# Fitting a nanobody to a bacterial NTF2-family protein

A protein surface that mixes hydrophobic and charged side chains asks two things of a binder: cover the nonpolar parts, and leave the charges either paired or wet. Our site, on a bacterial protein of the nuclear transport factor 2 (NTF2) family, poses that problem across helices, strands and loops. The structures here are models, and every effect on binding is a computational judgment drawn from how a predicted interface scores, with nothing measured.

Target: MPSHEEAIALFARRRDAWLGEDVDAYLALWAEDMTFQSPVHESPLRGRAAFGELVRRSFAFSRPVAFEFTHIAVHGATVLAEWKIAIERRDGGRRIEWWGMSVAEIHDGLIHTWREYWNPAVFTL

Starting nanobody: QVQLQESGGGLVQAGGSLRLSCAASGSKVSFDQAGWYRQAPGKQREFVAISFLGLTKYAGSVKGRFTISRDNAKNTVYLQMNSLEPEDTAVYYCNVWVNGEDYWGQGTQVTVSA

A model of the two together, with the target as the first chain:
């Protein structure tokens, strides 16, 4: 079960890897059998290999600009996080900023599940 | 397990319009990426339009003339092709990416006459 300090450190490494577009470092923070769910997924995406492809494809469309975990709360293996994020579209350079909440299950220093909640309308043109 | 069927191709005169459809069937799935590719006679298959989680990207030769869209309730991806030119003549292929796997349709012929 993570301490609050361990959760902060894990999410700092996640932020740095994402901002650096370092896919290998980003994926190293996740369990092999992880799940990922967001408002644009009807069902969870399963497995680090498929998640890695999702991350790689997202970088083809957007450049990471900012990522901040603003609040983190830990209860056992469950971690709740508020965050702010920004990207620039590679097709025209438009900056998109939004924020959201997530529920994560963290075991042995790895993210096993991640569900995030945000307004998908931020991507409408 | 996911099968794609393109439709809407055909013969059209230069300056005309066509709307291609790609219906997904088989297992119910949500796809994170959908796209259209084309292959002209004697040429390599090339990218036309991609939609990734609401973000779109177009080949330079079709930007402003073609529009990709989707109807999630029908599991269908569309390509609206306006101001068609003879150089747009090709077999058009639908592609979707679902759960880490790419699926391809069989293609639909578009022929643009001068």
């Amino acid at each position: 079960m993570p301490s609050h300090e361990e959760a902060i450190a894990l999410f700092a490494r996640r932020r740095d890897a994402w901002l650096g577009e370092d896919v290998d470092a980003y994926l190293a923070l996740w369990a092999e059998d992880m799940t990922f769910q967001s408002p644009v997924h009807e069902s969870p995406l399963r497995g680090r290999a498929a998640f890695g492809e999702l991350v790689r494809r997202s970088f083809a469309f957007s450049r990471p600009v900012a990522f901040e975990f603003t609040h983190i709360a830990v209860h056992g293996a469950t971690v709740l996080a508020e965050w702010k994020i920004a990207i620039e579209r590679r097709d025209g350079g438009r900056r998109i900023e939004w924020w959201g909440m997530s529920v994560a299950e963290i075991h042995d220093g790895l993210i096993h599940t991640w569900r995030e909640y945000w307004n998908p309308a931020v991507f409408t043109l | 397990q996911v099968q794609l069927q393109e439709s809407g191709g055909g013969l059209v005169q230069a300056g005309g319009s066509l709307r291609l459809s790609c219906a997904a069937s088989g297992s119910k799935v949500s796809f994170d990426q959908a796209g259209w590719y084309r292959q002209a006679p004697g040429k390599q298959r090339e990218f036309v339009a991609i939609s990734f989680l609401g973000l779109t990207k177009y080949a330079g030769s079709v930007k402003g003339r073609f529009t990709i869209s989707r109807d999630n309730a029908k599991n269908t991806v569309y390509l609206q092709m306006n101001s068609l030119e003879p150089e747009d003549t090709a077999v058009y292929y639908c592609n979707v990416w679902v759960n880490g796997e790419d699926y391809w349709g069989q293609g639909t012929q578009v022929t643009v006459s001068a």

Numbering runs sequentially along each chain, with no antibody scheme. Each candidate carries one nanobody edit and is compared with the reference, the best design so far, beginning with the starting nanobody.

## 1. Candidate W97M

W97, in the binder's CDR3, lies against E53, L54 and R57 on a target helix. With methionine there, the candidate ranks far lower. The model cannot place it with confidence, so there are no new contacts to read. In this reference, the broad indole ring may be needed to steady the docking.

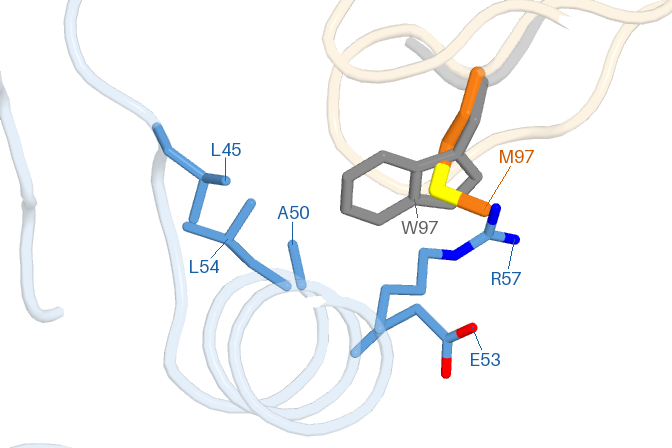
W97M laid onto the earlier design's pose near target E53, L54 and R57, with the old side chain gray, the new one orange and target residues blue. Each close-up shows one of several predicted models, with close polar atoms joined by dashes; the text follows the consensus of the predictions, so the two can differ.

## 2. Candidate N99D

This edit puts a negative charge on binder N99, a CDR3 residue that only grazes target P44, L45, R46 and A50. Predicted binding is essentially unchanged, and the reference stays. The aspartate brushes target S43 and forms no salt bridge with R46, so its charge apparently finds nothing to do.

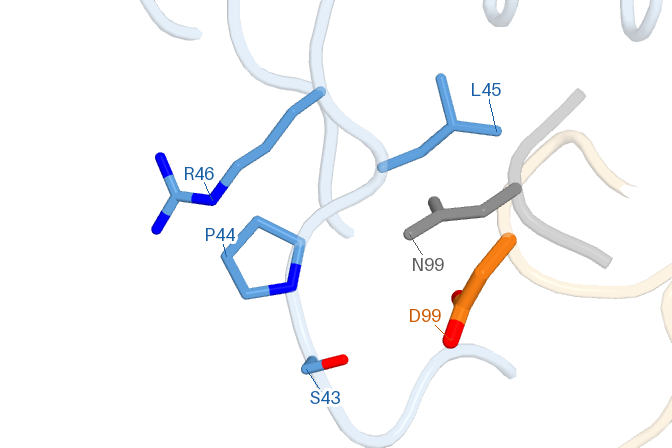
N99D beside target S43, P44, L45 and R46.

## 3. Candidate S30A

In CDR1, binder S30 skims the target loop residues H41 and E42, and alanine removes its hydroxyl. The two designs rank about level, so serine is kept. A30 rests against E42, and elsewhere binder K63 hydrogen-bonds to the backbone of target D91, but neither contact brings a net gain.

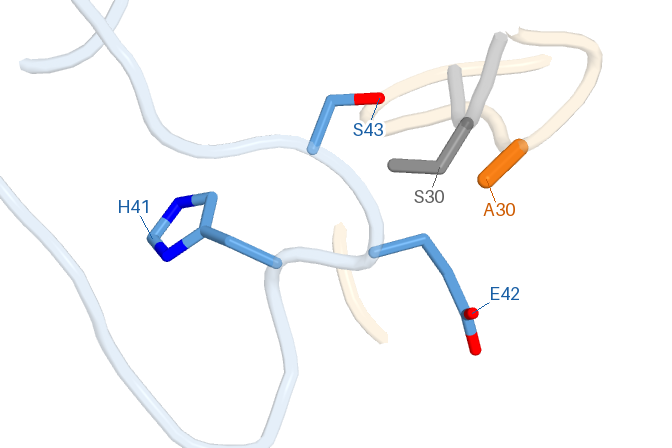
S30A next to target H41, E42 and S43.

## 4. Candidate G100Q

Binder G100 in CDR3 just reaches target A50, and the edit gives it a long polar side chain. This is expected to hurt badly, and no reliable docking emerges. The loop may need a backbone shape that favors glycine, or there may be no room for glutamine.

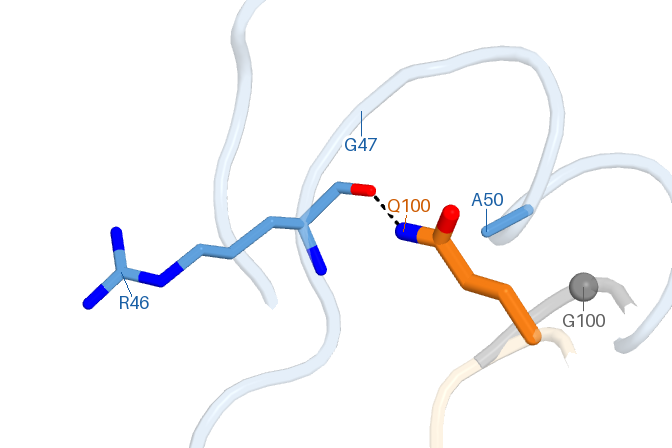
G100Q near target R46, G47 and A50.

## 5. Candidate F52V

The ring of F52, in the binder's CDR2, sits against L54, R57, S58 and F61 along the target helix. Trimming it to valine is predicted to diminish binding sharply. The complex becomes uncertain, probably because a short, branched side chain cannot span that surface, hydrophobic though it is.

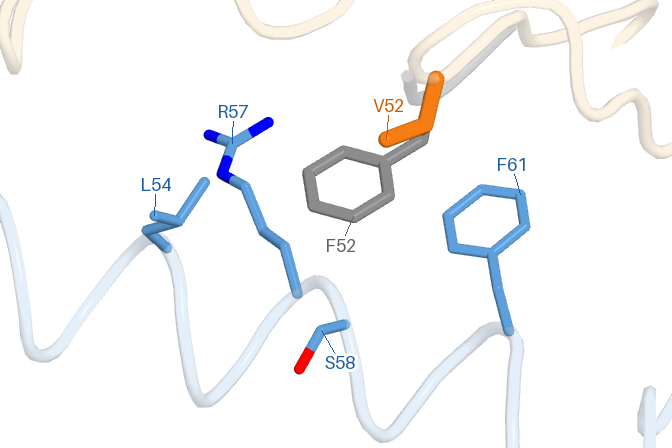
F52V laid onto the earlier design's pose, with target L54, R57, S58 and F61.

## 6. Candidate A34M

Binder A34, in CDR1, has no persistent contact with the target. Lengthening it to methionine makes no real difference to the ranking, and the edit is dropped. M34 finds no steady partner either, so the added bulk seems tolerated but idle.

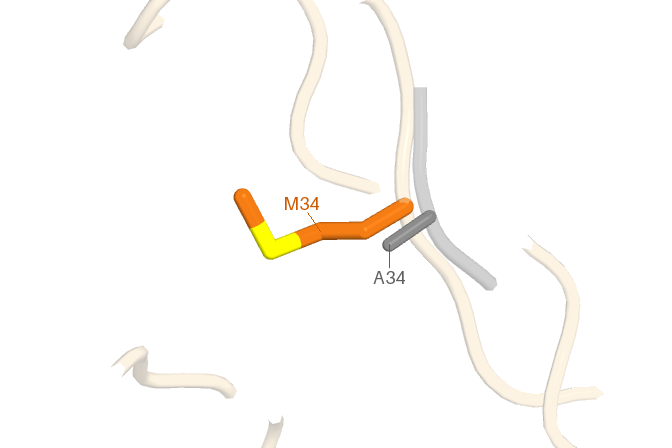
A34M, with no target residue close enough to be drawn.

## 7. Candidate W97H

Here histidine replaces the binder tryptophan that covers target E53, L54 and R57. Predicted binding is greatly reduced, and the model settles on no trustworthy arrangement. A smaller, more polar ring is presumably a poor cover for the leucine, and being aromatic is not enough.

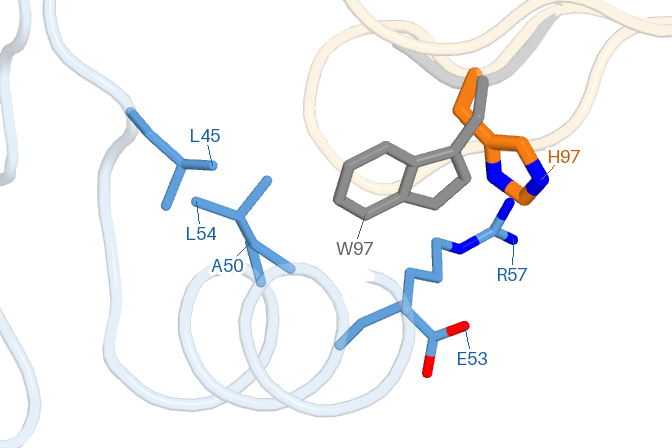
W97H laid onto the earlier design's pose, near target E53, L54 and R57.

## 8. Candidate F52D

Aspartate takes the place of binder F52, whose ring meets target L54, R57, S58 and F61. The candidate ranks much lower and has no dependable pose. One could imagine a salt bridge with R57, but losing the ring and pushing a charge toward L54 and F61 likely costs far more.

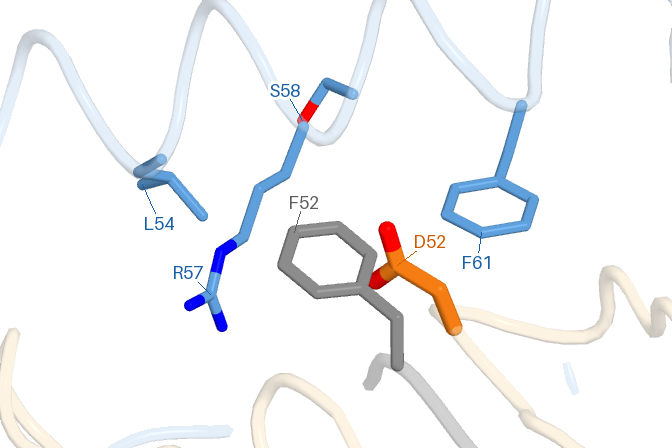
F52D among target L54, R57, S58 and F61.

## 9. Candidate K57Y

Binder K57, in CDR2, leans on target F61, and the edit exchanges this flexible cation for an aromatic ring. The candidate ranks higher and becomes the reference.

Y57 keeps F61 and extends to target R89 and D91. Its neighbors adjust: the backbone of binder T56 hydrogen-bonds to target R89, binder L53 meets target L54, and binder L55 trades target F61 and R89 for I96. Binder Q33 loses its nonpolar contact with target R57 but keeps the hydrogen bond. Tyrosine plausibly suits this mixed patch because it offers a flat face to F61 and a polar tip to charged surroundings.

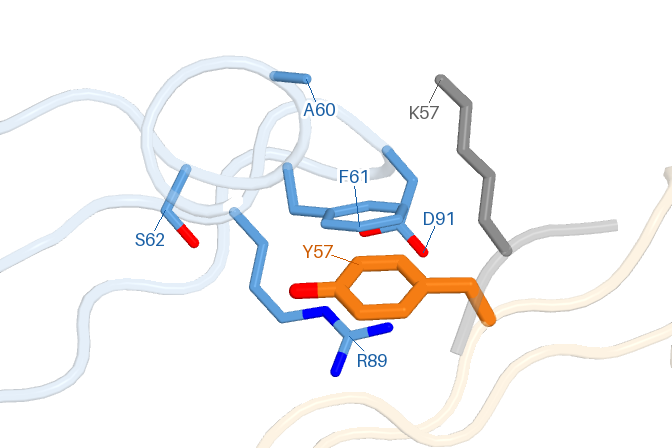
K57Y with target F61, R89 and D91.

## 10. Candidate G54L

Binder G54, also in CDR2, makes only glancing contact with target F123. A leucine here is predicted to boost binding, and it joins Y57 in the reference. The new side chain nestles among target V40, W118, P120 and F123, while a contact between binder S30 and target E42 lapses. The likely gain is burial of a hydrophobic patch that glycine leaves uncovered.

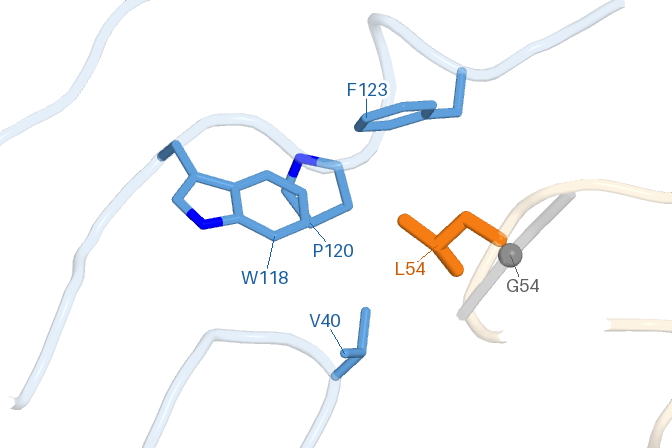
G54L among target V40, W118, P120 and F123.

## 11. Candidate Q33L

The amide of binder Q33, in CDR1, hydrogen-bonds to target R57. Swapping it for leucine reduces predicted binding, so glutamine stays. L33 touches target F61 instead, and that nonpolar contact apparently fails to repay the arginine's loss of a polar partner.

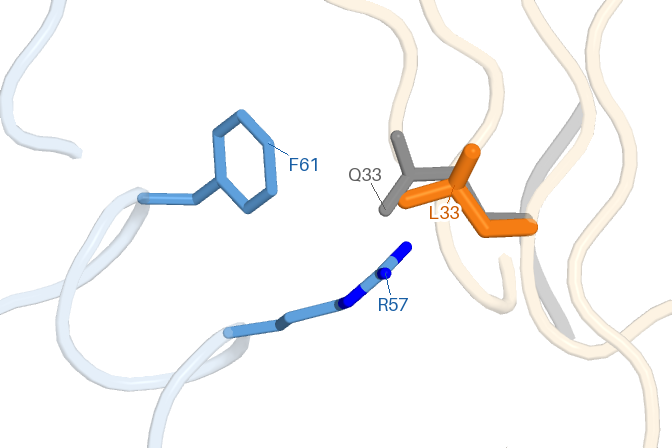
Q33L near target R57 and F61.

## 12. Candidate F52Y

This edit adds a single hydroxyl to binder F52, the ring seated against target L54, R57, S58 and F61. The design ranks far below the reference. Y52 keeps all of those contacts and even hydrogen-bonds to the backbone of target L54 and S58, while binder L55 loses target I96. The contacts hardly explain so large a drop. Perhaps the hydroxyl is costly to bury, or wedges CDR2 out of position.

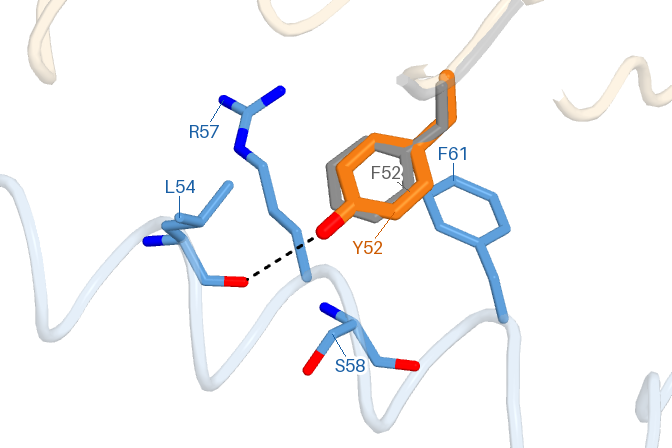
F52Y against target L54, R57, S58 and F61.

## 13. Candidate Y57R

Arginine replaces binder Y57, which spans target F61, R89 and D91. The edit is expected to hurt and is not kept. The arginine retains F61 and hydrogen-bonds to the backbone of target A60, but gives up R89 and D91. Binder L55 swings from target I96 back to F61, and binder Q33 again lies against target R57. This resembles the arrangement with lysine, suggesting that a flexible cation fits less well than a ring beside the positive R89.

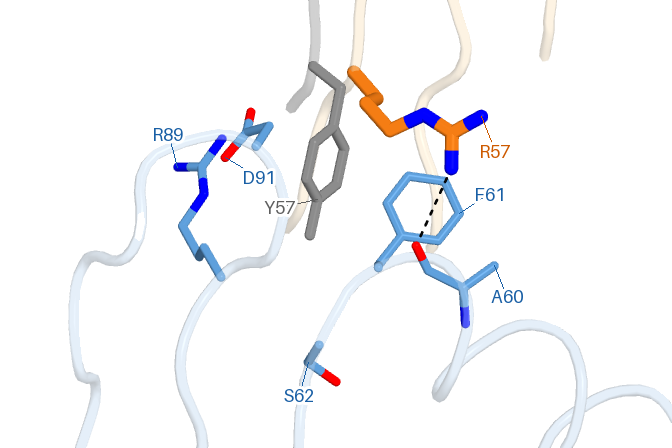
Y57R with target A60, F61, R89 and D91.

## 14. Candidate W97Y

Binder W97, still resting on target E53, L54 and R57, now becomes tyrosine. This candidate ranks lower, and the reference is unchanged. Y97 holds on to E53 and R57 but loses target L54, which hints that the leucine is the contact that matters here.

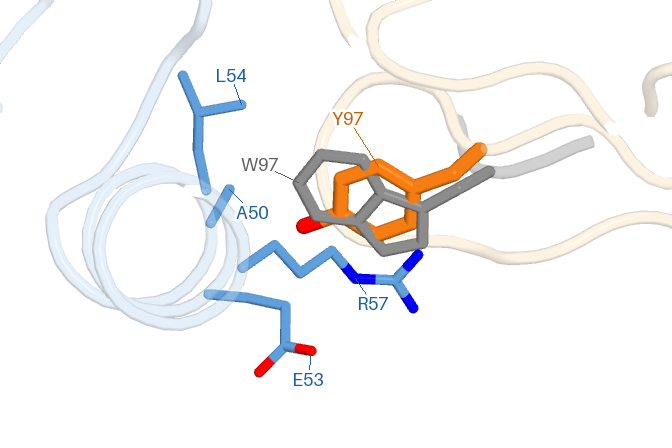
W97Y beside target E53, L54 and R57.

## 15. Candidate I50P

At the start of CDR2, binder I50 presses against target F61. With proline in its place, predicted binding falls steeply and the docking is left unresolved. Proline has less reach and no backbone NH, so it may both uncover F61 and distort the strand that supports CDR2.

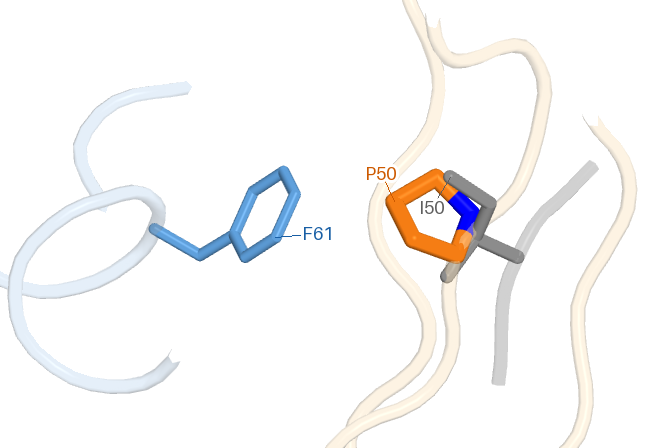
I50P next to target F61.

## 16. Candidate L55A

Binder L55 in CDR2 touches target I96 and F123, and alanine cuts it back to a methyl group. Predicted binding is reduced, so leucine remains. A55 merely brushes target R89, and binder L54 loses target W118, although binder Q33 regains its nonpolar contact with target R57. The two adjacent binder leucines seem to work as one hydrophobic unit.

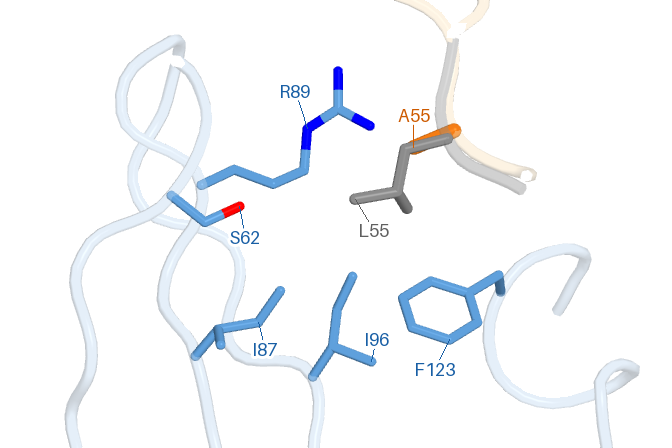
L55A near target R89, I96 and F123.

## 17. Candidate L55Y

The same binder leucine, against target I96 and F123, is now enlarged to tyrosine. The candidate ranks much lower. Y55 keeps both partners and adds target I87, so the contacts alone do not account for the loss. A rigid ring with a polar tip may be too much for a space that leucine fills comfortably.

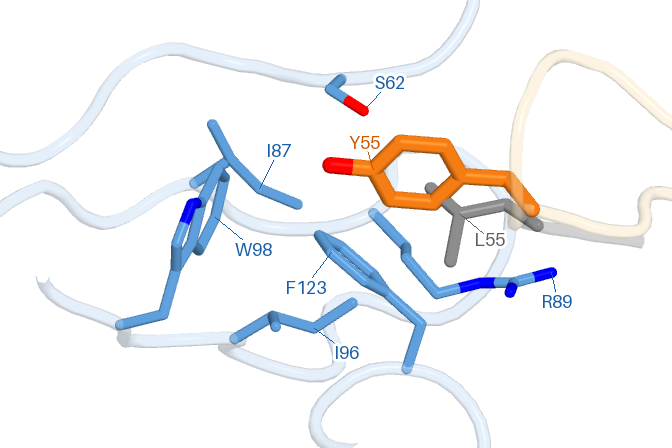
L55Y among target I87, I96 and F123.

## 18. Candidate W97M

Methionine again replaces binder W97 over target E53, L54 and R57, this time in a reference carrying Y57 and L54. Predicted binding is improved, and the candidate becomes the reference. M97 lets go of E53 but keeps target L54 and R57, and binder N99 now settles against target R46.

The identical edit ranks far lower in candidate 1, so the background matters. With CDR2 better anchored, the indole may no longer be needed to hold the pose, and a flexible side chain can cover the leucine while CDR3 adjusts. We cannot tell which of the two CDR2 edits allows this.

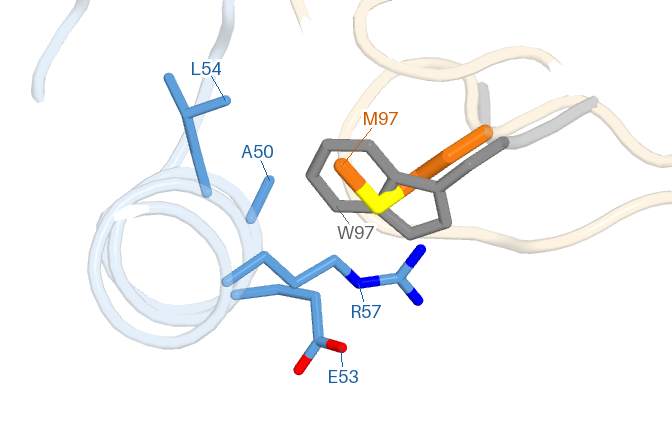
W97M with target E53, L54 and R57.

## 19. Candidate L54K

Lysine replaces binder L54 amid target V40, W118, P120 and F123. This is predicted to diminish binding severely, and the reference stands. K54 keeps only V40. Binder L53 picks up target V40 and H41, and binder R70 forms a salt bridge with target E42, but binder D32 loses its hydrogen bond to H41 and binder M97 loses target L54. The hydrophobic patch probably rejects the charge, shifting the wider interface.

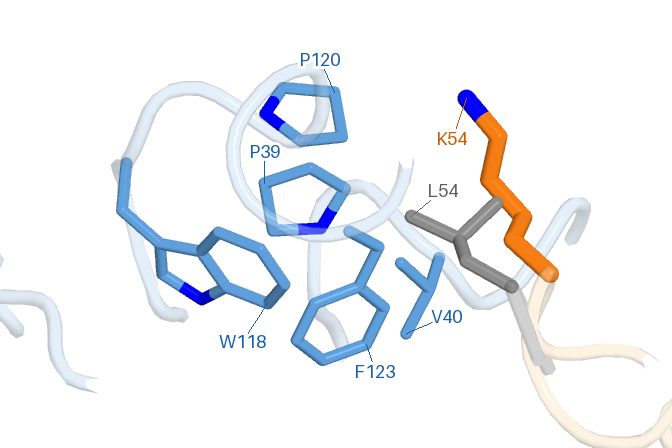
L54K near target V40, W118, P120 and F123.

## What this target wants from a binder

The best design is candidate 18, which carries K57Y, G54L and W97M. It ranks far above the starting nanobody, and its interface is predicted with confidence.

Final nanobody: QVQLQESGGGLVQAGGSLRLSCAASGSKVSFDQAGWYRQAPGKQREFVAISFLLLTYYAGSVKGRFTISRDNAKNTVYLQMNSLEPEDTAVYYCNVMVNGEDYWGQGTQVTVSA

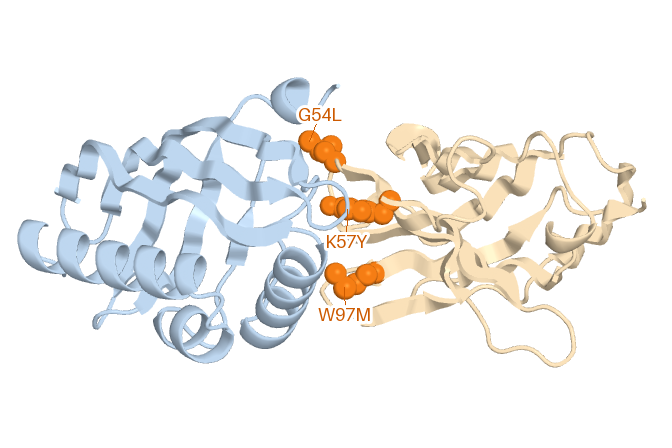
The whole final complex, with the target pale blue, the binder pale orange and the side chains that differ from the start as orange spheres.

The predictions favor an interface carried mainly by CDR2. They prefer phenylalanine at binder 52 against the target helix, isoleucine at 50 against target F61, and tyrosine at 57 spanning target F61, R89 and D91. Leucines at binder 54 and 55 cover the hydrophobic surface formed by target V40, I96, W118, P120 and F123. In CDR3, position 97 appears to need a nonpolar side chain that reaches target L54, with methionine favored only once CDR2 is reinforced.

Polar partners complete the modelled interface. Binder Q33 and D102 engage target R57, binder D32 bonds to target H41, and binder S30 and N99 bond to the target backbone at E42 and R46. Of these, only Q33 is shown to matter by an edit.

The predictions disfavor charge at binder 52, 54 or 57, a smaller side chain or tyrosine at 52 or 55, proline at 50, and glutamine in place of G100. Extra contacts do not in themselves improve predicted binding here; the favored side chains match both the size and the polarity of the patch they cover.